# Antibody Fv variants against a DUF4926 domain-containing protein

Target, a DUF4926 domain-containing protein: MIRELDTVVLRHDIDEYGLKQGDIGAVVHCYSDGNAFEVEFVTAEGRTIAVLTLTSKDIRLMSKKEILHVREIVGQTT

Starting Fv, with its heavy and light chains each numbered sequentially: VH: QVQLVQSGAEVKKPGASVKVSCKASGYSFKYSAMHWVRQAPGQGLEWMGYIIPSDGNTKYNEKFRGKATMTSDTSASTAYMELSSLRSDDTAVYYCARLPYSPRGEDYWGQGTTVTVSS VL: DIVMTQSPSTLSASVGDRVTITCKASQDIRNRLAWYQQKPGKAPKLLISDASFLQSGVPSRFSGSGSGTEFTLTISSLQPDDFATYFCQQKKDSPTTFGQGTKLEIK

A model of the two together, with the target as the first chain:
Amino acid sequence: MIRELDTVVLRHDIDEYGLKQGDIGAVVHCYSDGNAFEVEFVTAEGRTIAVLTLTSKDIRLMSKKEILHVREIVGQTT
Amino acid sequence: QVQLVQSGAEVKKPGASVKVSCKASGYSFKYSAMHWVRQAPGQGLEWMGYIIPSDGNTKYNEKFRGKATMTSDTSASTAYMELSSLRSDDTAVYYCARLPYSPRGEDYWGQGTTVTVSS
Amino acid sequence: DIVMTQSPSTLSASVGDRVTITCKASQDIRNRLAWYQQKPGKAPKLLISDASFLQSGVPSRFSGSGSGTEFTLTISSLQPDDFATYFCQQKKDSPTTFGQGTKLEIK
């Protein structure tokens, strides 16, 4: 059961924001019926990429057997 | 720039229905819940529910279940709310809104649609 | 449903006054409270989220405090533009609910 402050993993790309399957987000709000979540995606410096309304079709809990991996979101600019 | 533009004012008789539209631009319509909020004349705000355009899932305030039906058309970036079996106490301004749940999120509201129900 | 009760319902004040509006929740909402300003004929505008987080573009004379069940909105030095109706909103539980409003009027 996904809860507030959980780390979640995208199940698919969200091209509008340059987000890819496997990207990590944080749950900032759970809608009361447990079917929808406000999920924040941030860079390592803490800049918010997006806060999106997502469902269990879009996200899952991170498995304890998964290794965290980094991805640069937009090319090589500074 | 985020904009929510609602359909124009409506005058209806009791028993009729009305469908209010809310056209969105400037953000990801698909991945943002759209809320509906009403305000009766001289009164406070009442949350009616939301729709999530990506899958059509809705949550209604139980007060409005059966009265309001929320839908969306992602290809047109437009949300809709239909009110059925109108009564005089349905007279209000109806807003569509993006209501943030993160501390840094900004709110965006439509201009409001006045629905007047009178015989 | 969580009931949000504002006080006072109407507040008369002069430019330059310090004013405080309170909002009481019928149960613990942690810090999940927002404050909105609404002027006649206009949609509400968010001022403060999560009880105390001032929104971008909102003057620093606005501040919020509180947690749990009691919350305050303070305007430190009232300006002409601040005469409006103010609403609180809890975002802890569904349905999200608003206070009945506090009308701030020129004395």

All structures and binding outcomes here were computed, and none was tested by experiment.

## Round 1

Heavy S28->T changed a CDR-H1 serine that hydrogen-bonded to target E16 and lay against target Y17. So edited, the binder was predicted to bind about as strongly as before. Threonine touched both residues without the hydrogen bond, its extra methyl perhaps offsetting the loss. The mutation was not kept.

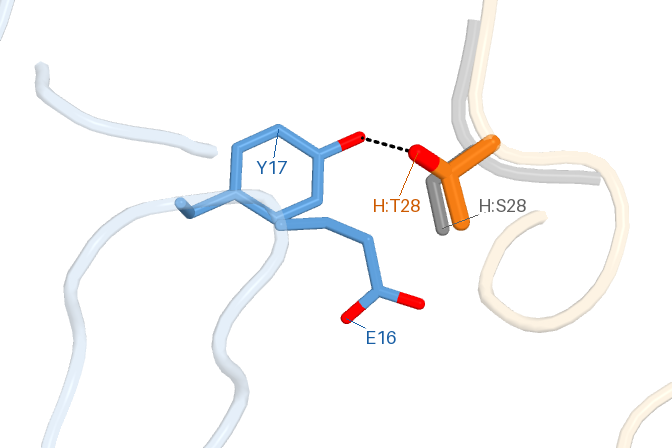
Heavy S28->T beside target E16 and Y17, with the old side chain gray, the new one orange and target residues blue. Only one of the repeated predictions is pictured each time, with dashes for its possible hydrogen bonds; only those that persist from model to model count as bonds in the text.

## Round 2

Heavy Y101->H replaced a CDR-H3 tyrosine resting on target H29. The modelled complex was less tight than the starting one. Histidine touched target H29 and E38, but light R30 lost its salt bridge to target E4. The smaller, more polar ring may have covered this patch less well.

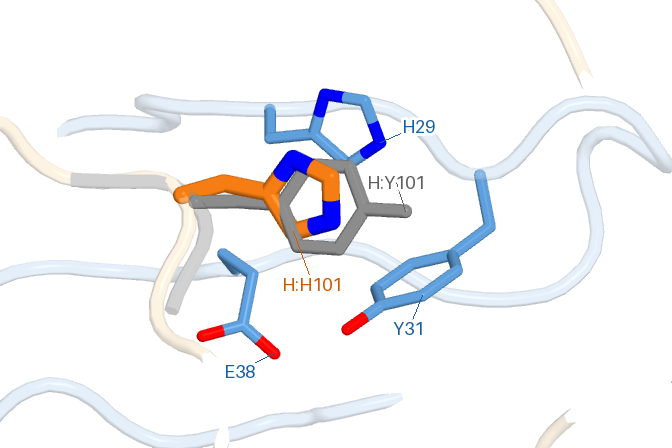
Heavy Y101->H with target H29, Y31 and E38.

## Round 3

Heavy Y31->T + heavy D55->S + light R32->Y altered three loops. Heavy Y31 had nestled against target I14, L52 and L54, with a backbone hydrogen bond to target T53. Heavy D55 had grazed target T55, and light R32 had formed a salt bridge with target E4.

The combination made for a far worse predicted binder. It could not be placed reliably on the target, so its contacts were unknown. Losing both a hydrophobic anchor and a charge pair was a plausible cause.

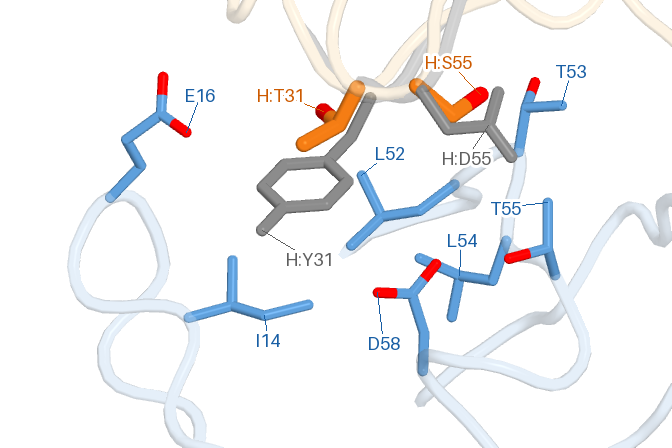
Heavy Y31->T + heavy D55->S, overlaid on the earlier pose, with target I14, L52, T53, L54 and T55.

## Round 4

Heavy Y50->L + light R32->K changed residues that touched target Y31 and paired with target E4, respectively. With both, the binder appeared to bind more tightly in the model and became the best design so far. Leucine still met target Y31 and lysine kept the salt bridge, so the contacts did not explain the gain.

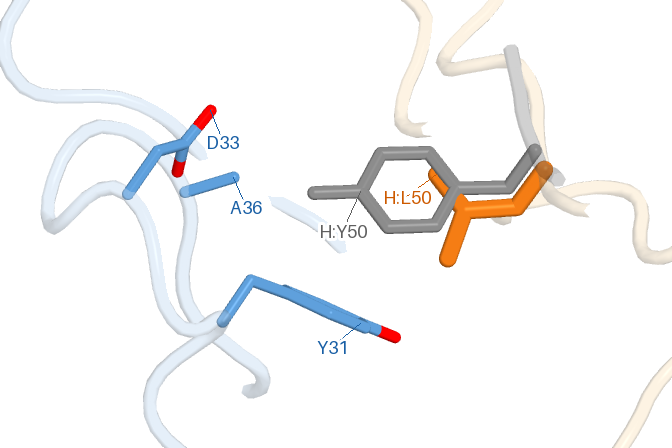
Heavy Y50->L with target Y31, D33 and A36.

## Round 5

Heavy A33->K + heavy S102->D put charges at two small residues. The alanine had sat against target T53, hydrogen-bonding to it through its backbone, while the serine had brushed target V51. Predicted binding got far worse, and no reliable pose emerged. A long lysine may not have fitted so close to the target strand, though neither mutation was tested alone.

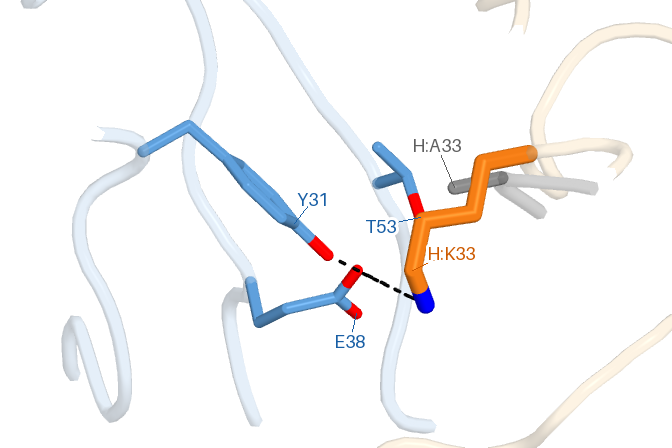
Heavy A33->K with target Y31, E38 and T53.

## Round 6

Heavy Y101->L + light R30->K replaced the ring against target H29 and E38 and an arginine paired with target E4. Edited this way, the binder was expected to bind far less strongly. Leucine touched target H29, Y31 and E38, and heavy R104 gained a hydrogen bond to target T48, but the lysine found no lasting partner. Losing the flat ring, the salt bridge or both probably outweighed the additions.

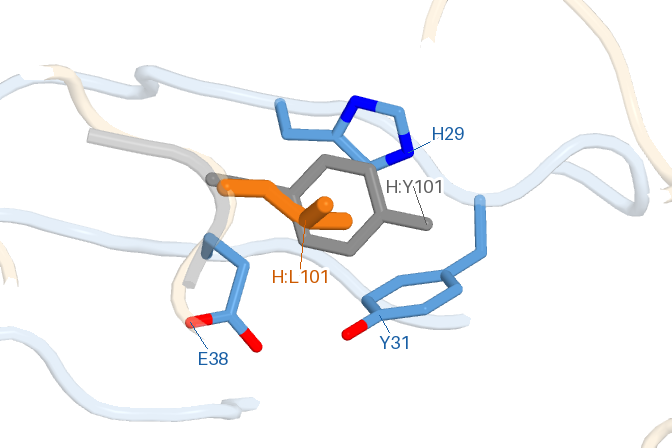
Heavy Y101->L with target H29, Y31 and E38.

## Round 7

Heavy S32->M lengthened a CDR-H1 residue that only skimmed target T53. The computed complex was about as tight as that of the best design so far. Methionine reached target L52, but this hydrophobic contact may only have repaid the cost of ordering a flexible side chain. Serine stayed.

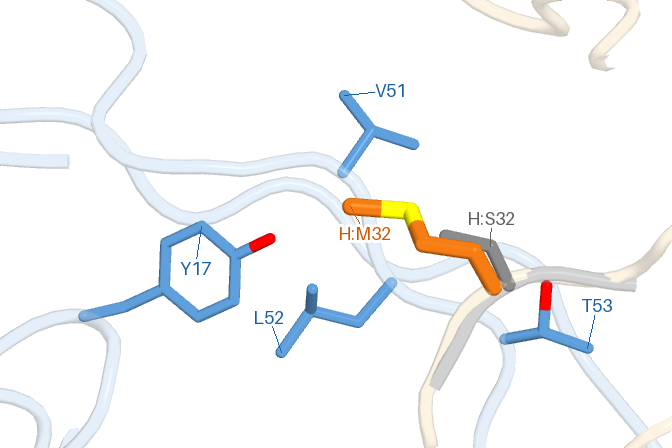
Heavy S32->M with target Y17, V51, L52 and T53.

## Round 8

Heavy L50->Y + heavy Y101->W + light P95->S changed the leucine on target Y31, the tyrosine on target H29 and E38, and a CDR-L3 proline without a stable target contact. Together they made for a better predicted binder and were carried forward.

The restored tyrosine and the tryptophan kept those partners, and light S95 made no lasting contact. Neighboring light S94 now met target Y31, while heavy A33 lost its packing against target T53. The broader indole ring or a more flexible CDR-L3 could have helped, but their effects were not separated.

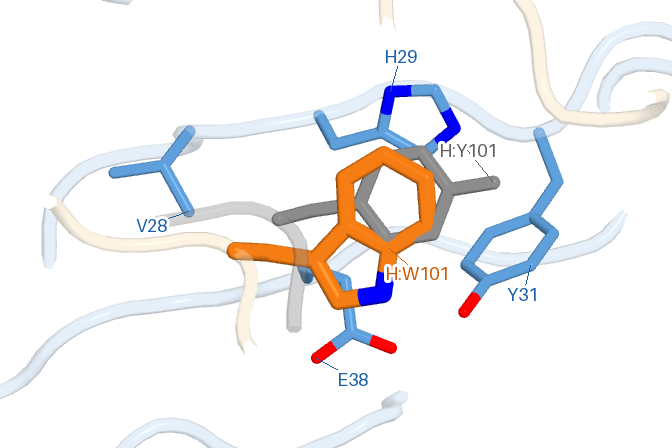
Heavy Y101->W with target V28, H29, Y31 and E38.

## Round 9

Heavy P53->V replaced a CDR-H2 proline that had no persistent contact with the target. With valine, the modelled binder appeared to bind more tightly, and it became the best design so far. Valine also stayed off the target, but adjacent heavy I52 gained contact with target A36. Removing the proline's backbone constraint may have let the loop settle closer.

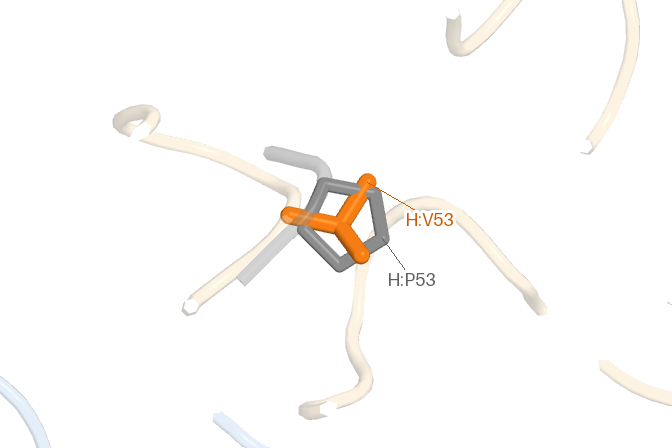
Heavy P53->V, with no target residue near enough to draw.

## Round 10

Heavy A33->W enlarged the alanine that touched target Y31 and made a backbone hydrogen bond to target T53. Computed binding got far worse. Tryptophan contacted target Y31 and E38, but the hydrogen bond disappeared. Its bulk probably pushed CDR-H1 off the target strand, consistent with the lysine variant in round 5.

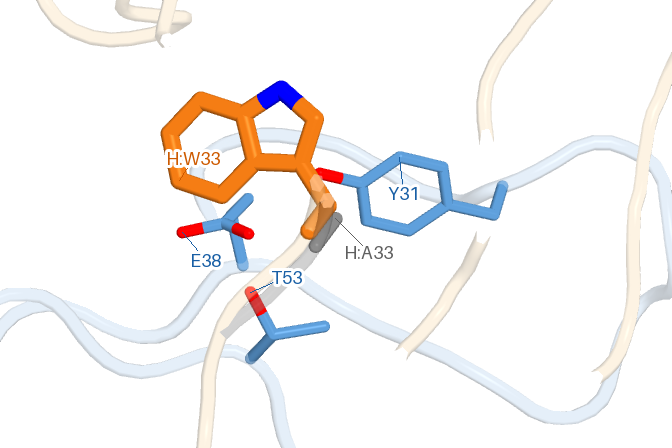
Heavy A33->W with target Y31, E38 and T53.

## Round 11

Heavy R104->S shortened a CDR-H3 arginine in marginal contact with target G46 and T48. After this mutation, the binder was predicted to bind about as strongly. Serine made no consistent contact, suggesting that the arginine had contributed little. The change was not adopted.

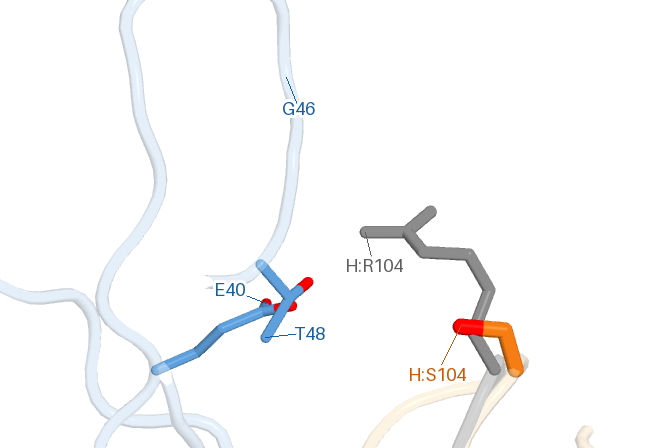
Heavy R104->S with target E40, G46 and T48.

## Round 12

Heavy S28->T + heavy L99->K changed the serine hydrogen-bonded to target E16 and Y17 and a leucine with no regular target partner. The modelled complex was less tight than that of the best design so far. Threonine touched both residues and kept the backbone bond to target Y17, but lost the bond to E16. Lysine did not engage the target. Since threonine alone had been neutral in an earlier background, suspicion fell on the lysine, whose charge may have disturbed CDR-H3.

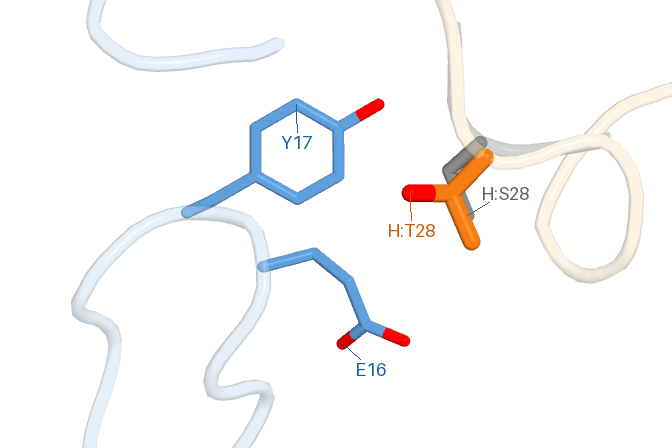
Heavy S28->T with target E16 and Y17.

## Round 13

Heavy Y31->G + heavy S102->T + light S94->R came next. The tyrosine had covered target I14, L52 and L54, and heavy S102 had brushed target E40 and V51. Light S94 had touched target H29 and Y31 and hydrogen-bonded to the backbone of target S32.

The set made for a far worse predicted binder. Glycine retained only the backbone bond to target T53, threonine met target V28 and E40, and arginine merely leaned on target S32. Heavy Y50 gained a hydrogen bond to the backbone of target S32. Uncovering the hydrophobic patch was a likely cost, though the lost light S94 contacts could also have mattered.

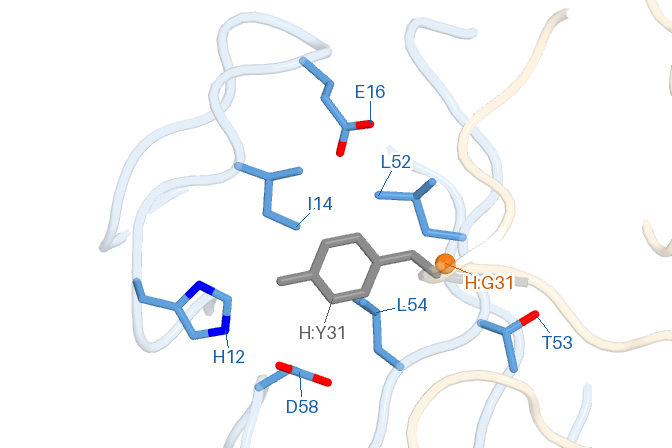
Heavy Y31->G with target I14, L52, T53 and L54.

## Round 14

Heavy P103->Y + light S94->D replaced a proline lacking stable target contacts and the serine beside target H29, Y31 and S32. With these, the binder appeared about as tight in the prediction, and neither was kept. Tyrosine found no partner. Aspartate preserved the serine's contacts, and both it and heavy K59 added hydrogen bonds to target S32. Those bonds may have done little more than replace bonds to water.

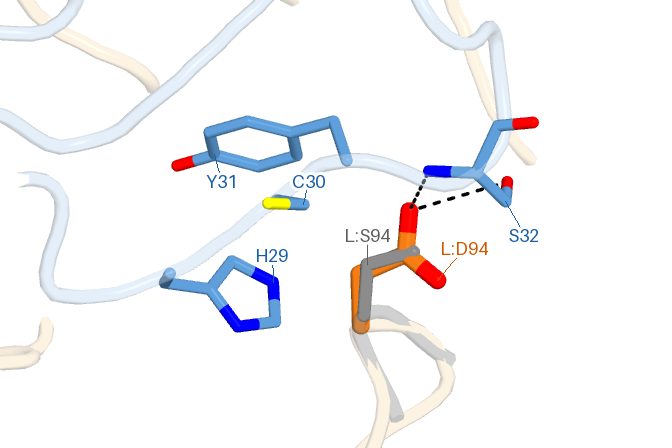
Light S94->D with target H29, C30, Y31 and S32.

## Round 15

Heavy Y27->I + light S94->M changed a tyrosine grazing target Y17 and the serine bonded to the backbone of target S32. Here, predicted binding got far worse.

Methionine spread across target H29, C30, Y31 and S32 without the hydrogen bond. Isoleucine held no contact, and heavy S28 lost its backbone bond to target Y17, although heavy D55 gained a hydrogen bond to target N35 and contact with target T55. A reshaped CDR-H1, the missing light-chain bond or both could have been responsible.

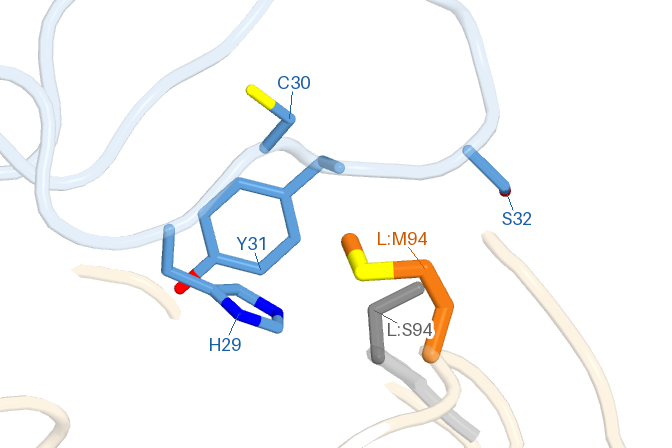
Light S94->M with target H29, C30, Y31 and S32.

## Round 16

Heavy S102->K lengthened the serine lightly touching target E40 and V51. With this mutation, the binder was expected to bind less strongly. Lysine lay along target T48 and V51, and heavy P103 reached target V28, but no salt bridge formed with target E40. Partly burying an unpaired charge may have cost more than the packing returned.

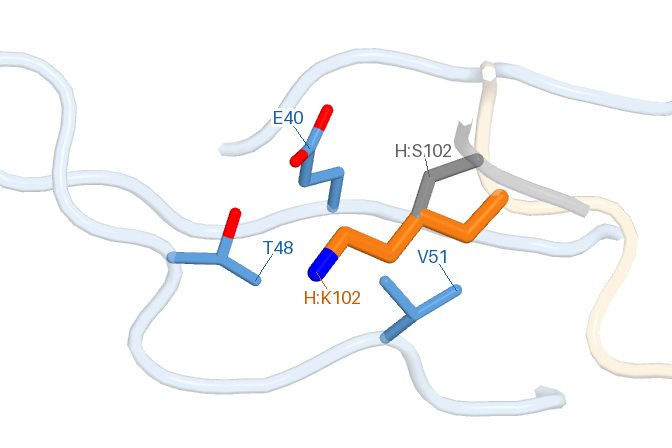
Heavy S102->K with target E40, T48 and V51.

## Round 17

Heavy S28->Y + heavy S102->D + light D93->T changed the serine bonded to target E16 and Y17, the serine near target E40 and V51, and an aspartate skimming target H29. The computed complex was about as tight as that of the best design so far, which stayed in place.

Tyrosine kept both hydrogen bonds, and threonine remained marginal. Heavy D102 touched target V51 but sat near the like charge of target E40, so small gains and losses may have cancelled. Its tolerance here pointed toward heavy A33->K as the main problem in round 5.

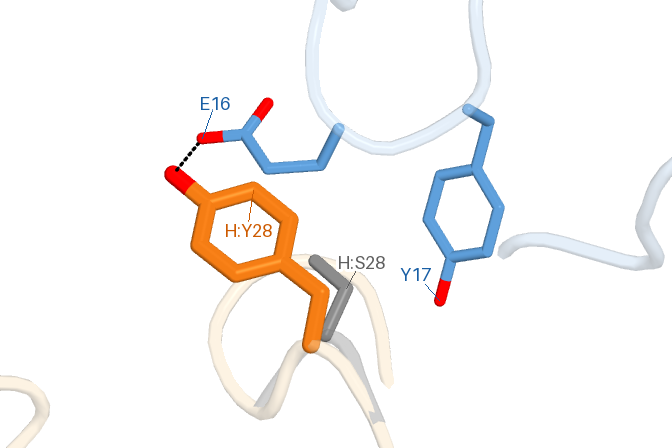
Heavy S28->Y with target E16 and Y17.

## The best design and what the target favors

The best design overall came from round 9: VH: QVQLVQSGAEVKKPGASVKVSCKASGYSFKYSAMHWVRQAPGQGLEWMGYIIVSDGNTKYNEKFRGKATMTSDTSASTAYMELSSLRSDDTAVYYCARLPWSPRGEDYWGQGTTVTVSS VL: DIVMTQSPSTLSASVGDRVTITCKASQDIRNKLAWYQQKPGKAPKLLISDASFLQSGVPSRFSGSGSGTEFTLTISSLQPDDFATYFCQQKKDSSTTFGQGTKLEIK

It differed from the start by heavy P53->V + heavy Y101->W + light R32->K + light P95->S. It was predicted to bind far better than the start, with a confidently modelled interface.

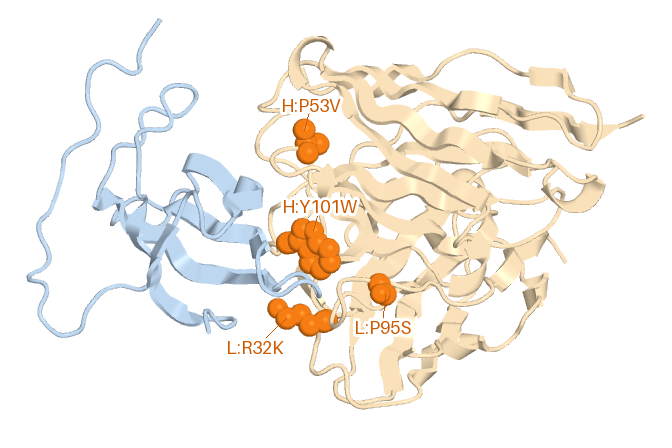
The final complex, with the target pale blue, the binder pale orange and side chains that differ from the start as orange spheres.

The predictions favored a CDR-H1 held close to target T53 by backbone hydrogen bonds, with tyrosine at heavy 31 covering target I14, L52 and L54 and a small alanine at heavy 33. Heavy 28, beside target E16 and Y17, accepted several hydroxyl-bearing side chains.

Around target H29, Y31 and E38, the favored design had a large aromatic at heavy 101, hydrophobic packing from heavy 50 and 52, and valine rather than proline at heavy 53. Light 94 suited a short hydrogen-bonding side chain facing target S32, while arginine at light 30 and lysine at light 32 paired with target E4.

The predictions disfavored bulk at heavy 33, histidine at heavy 101 and lysine at heavy 102. On the weaker evidence of combined mutations, they also argued against removing the rings at heavy 27, 31 or 101, replacing light R30, charging heavy 99 or placing long side chains at light 94.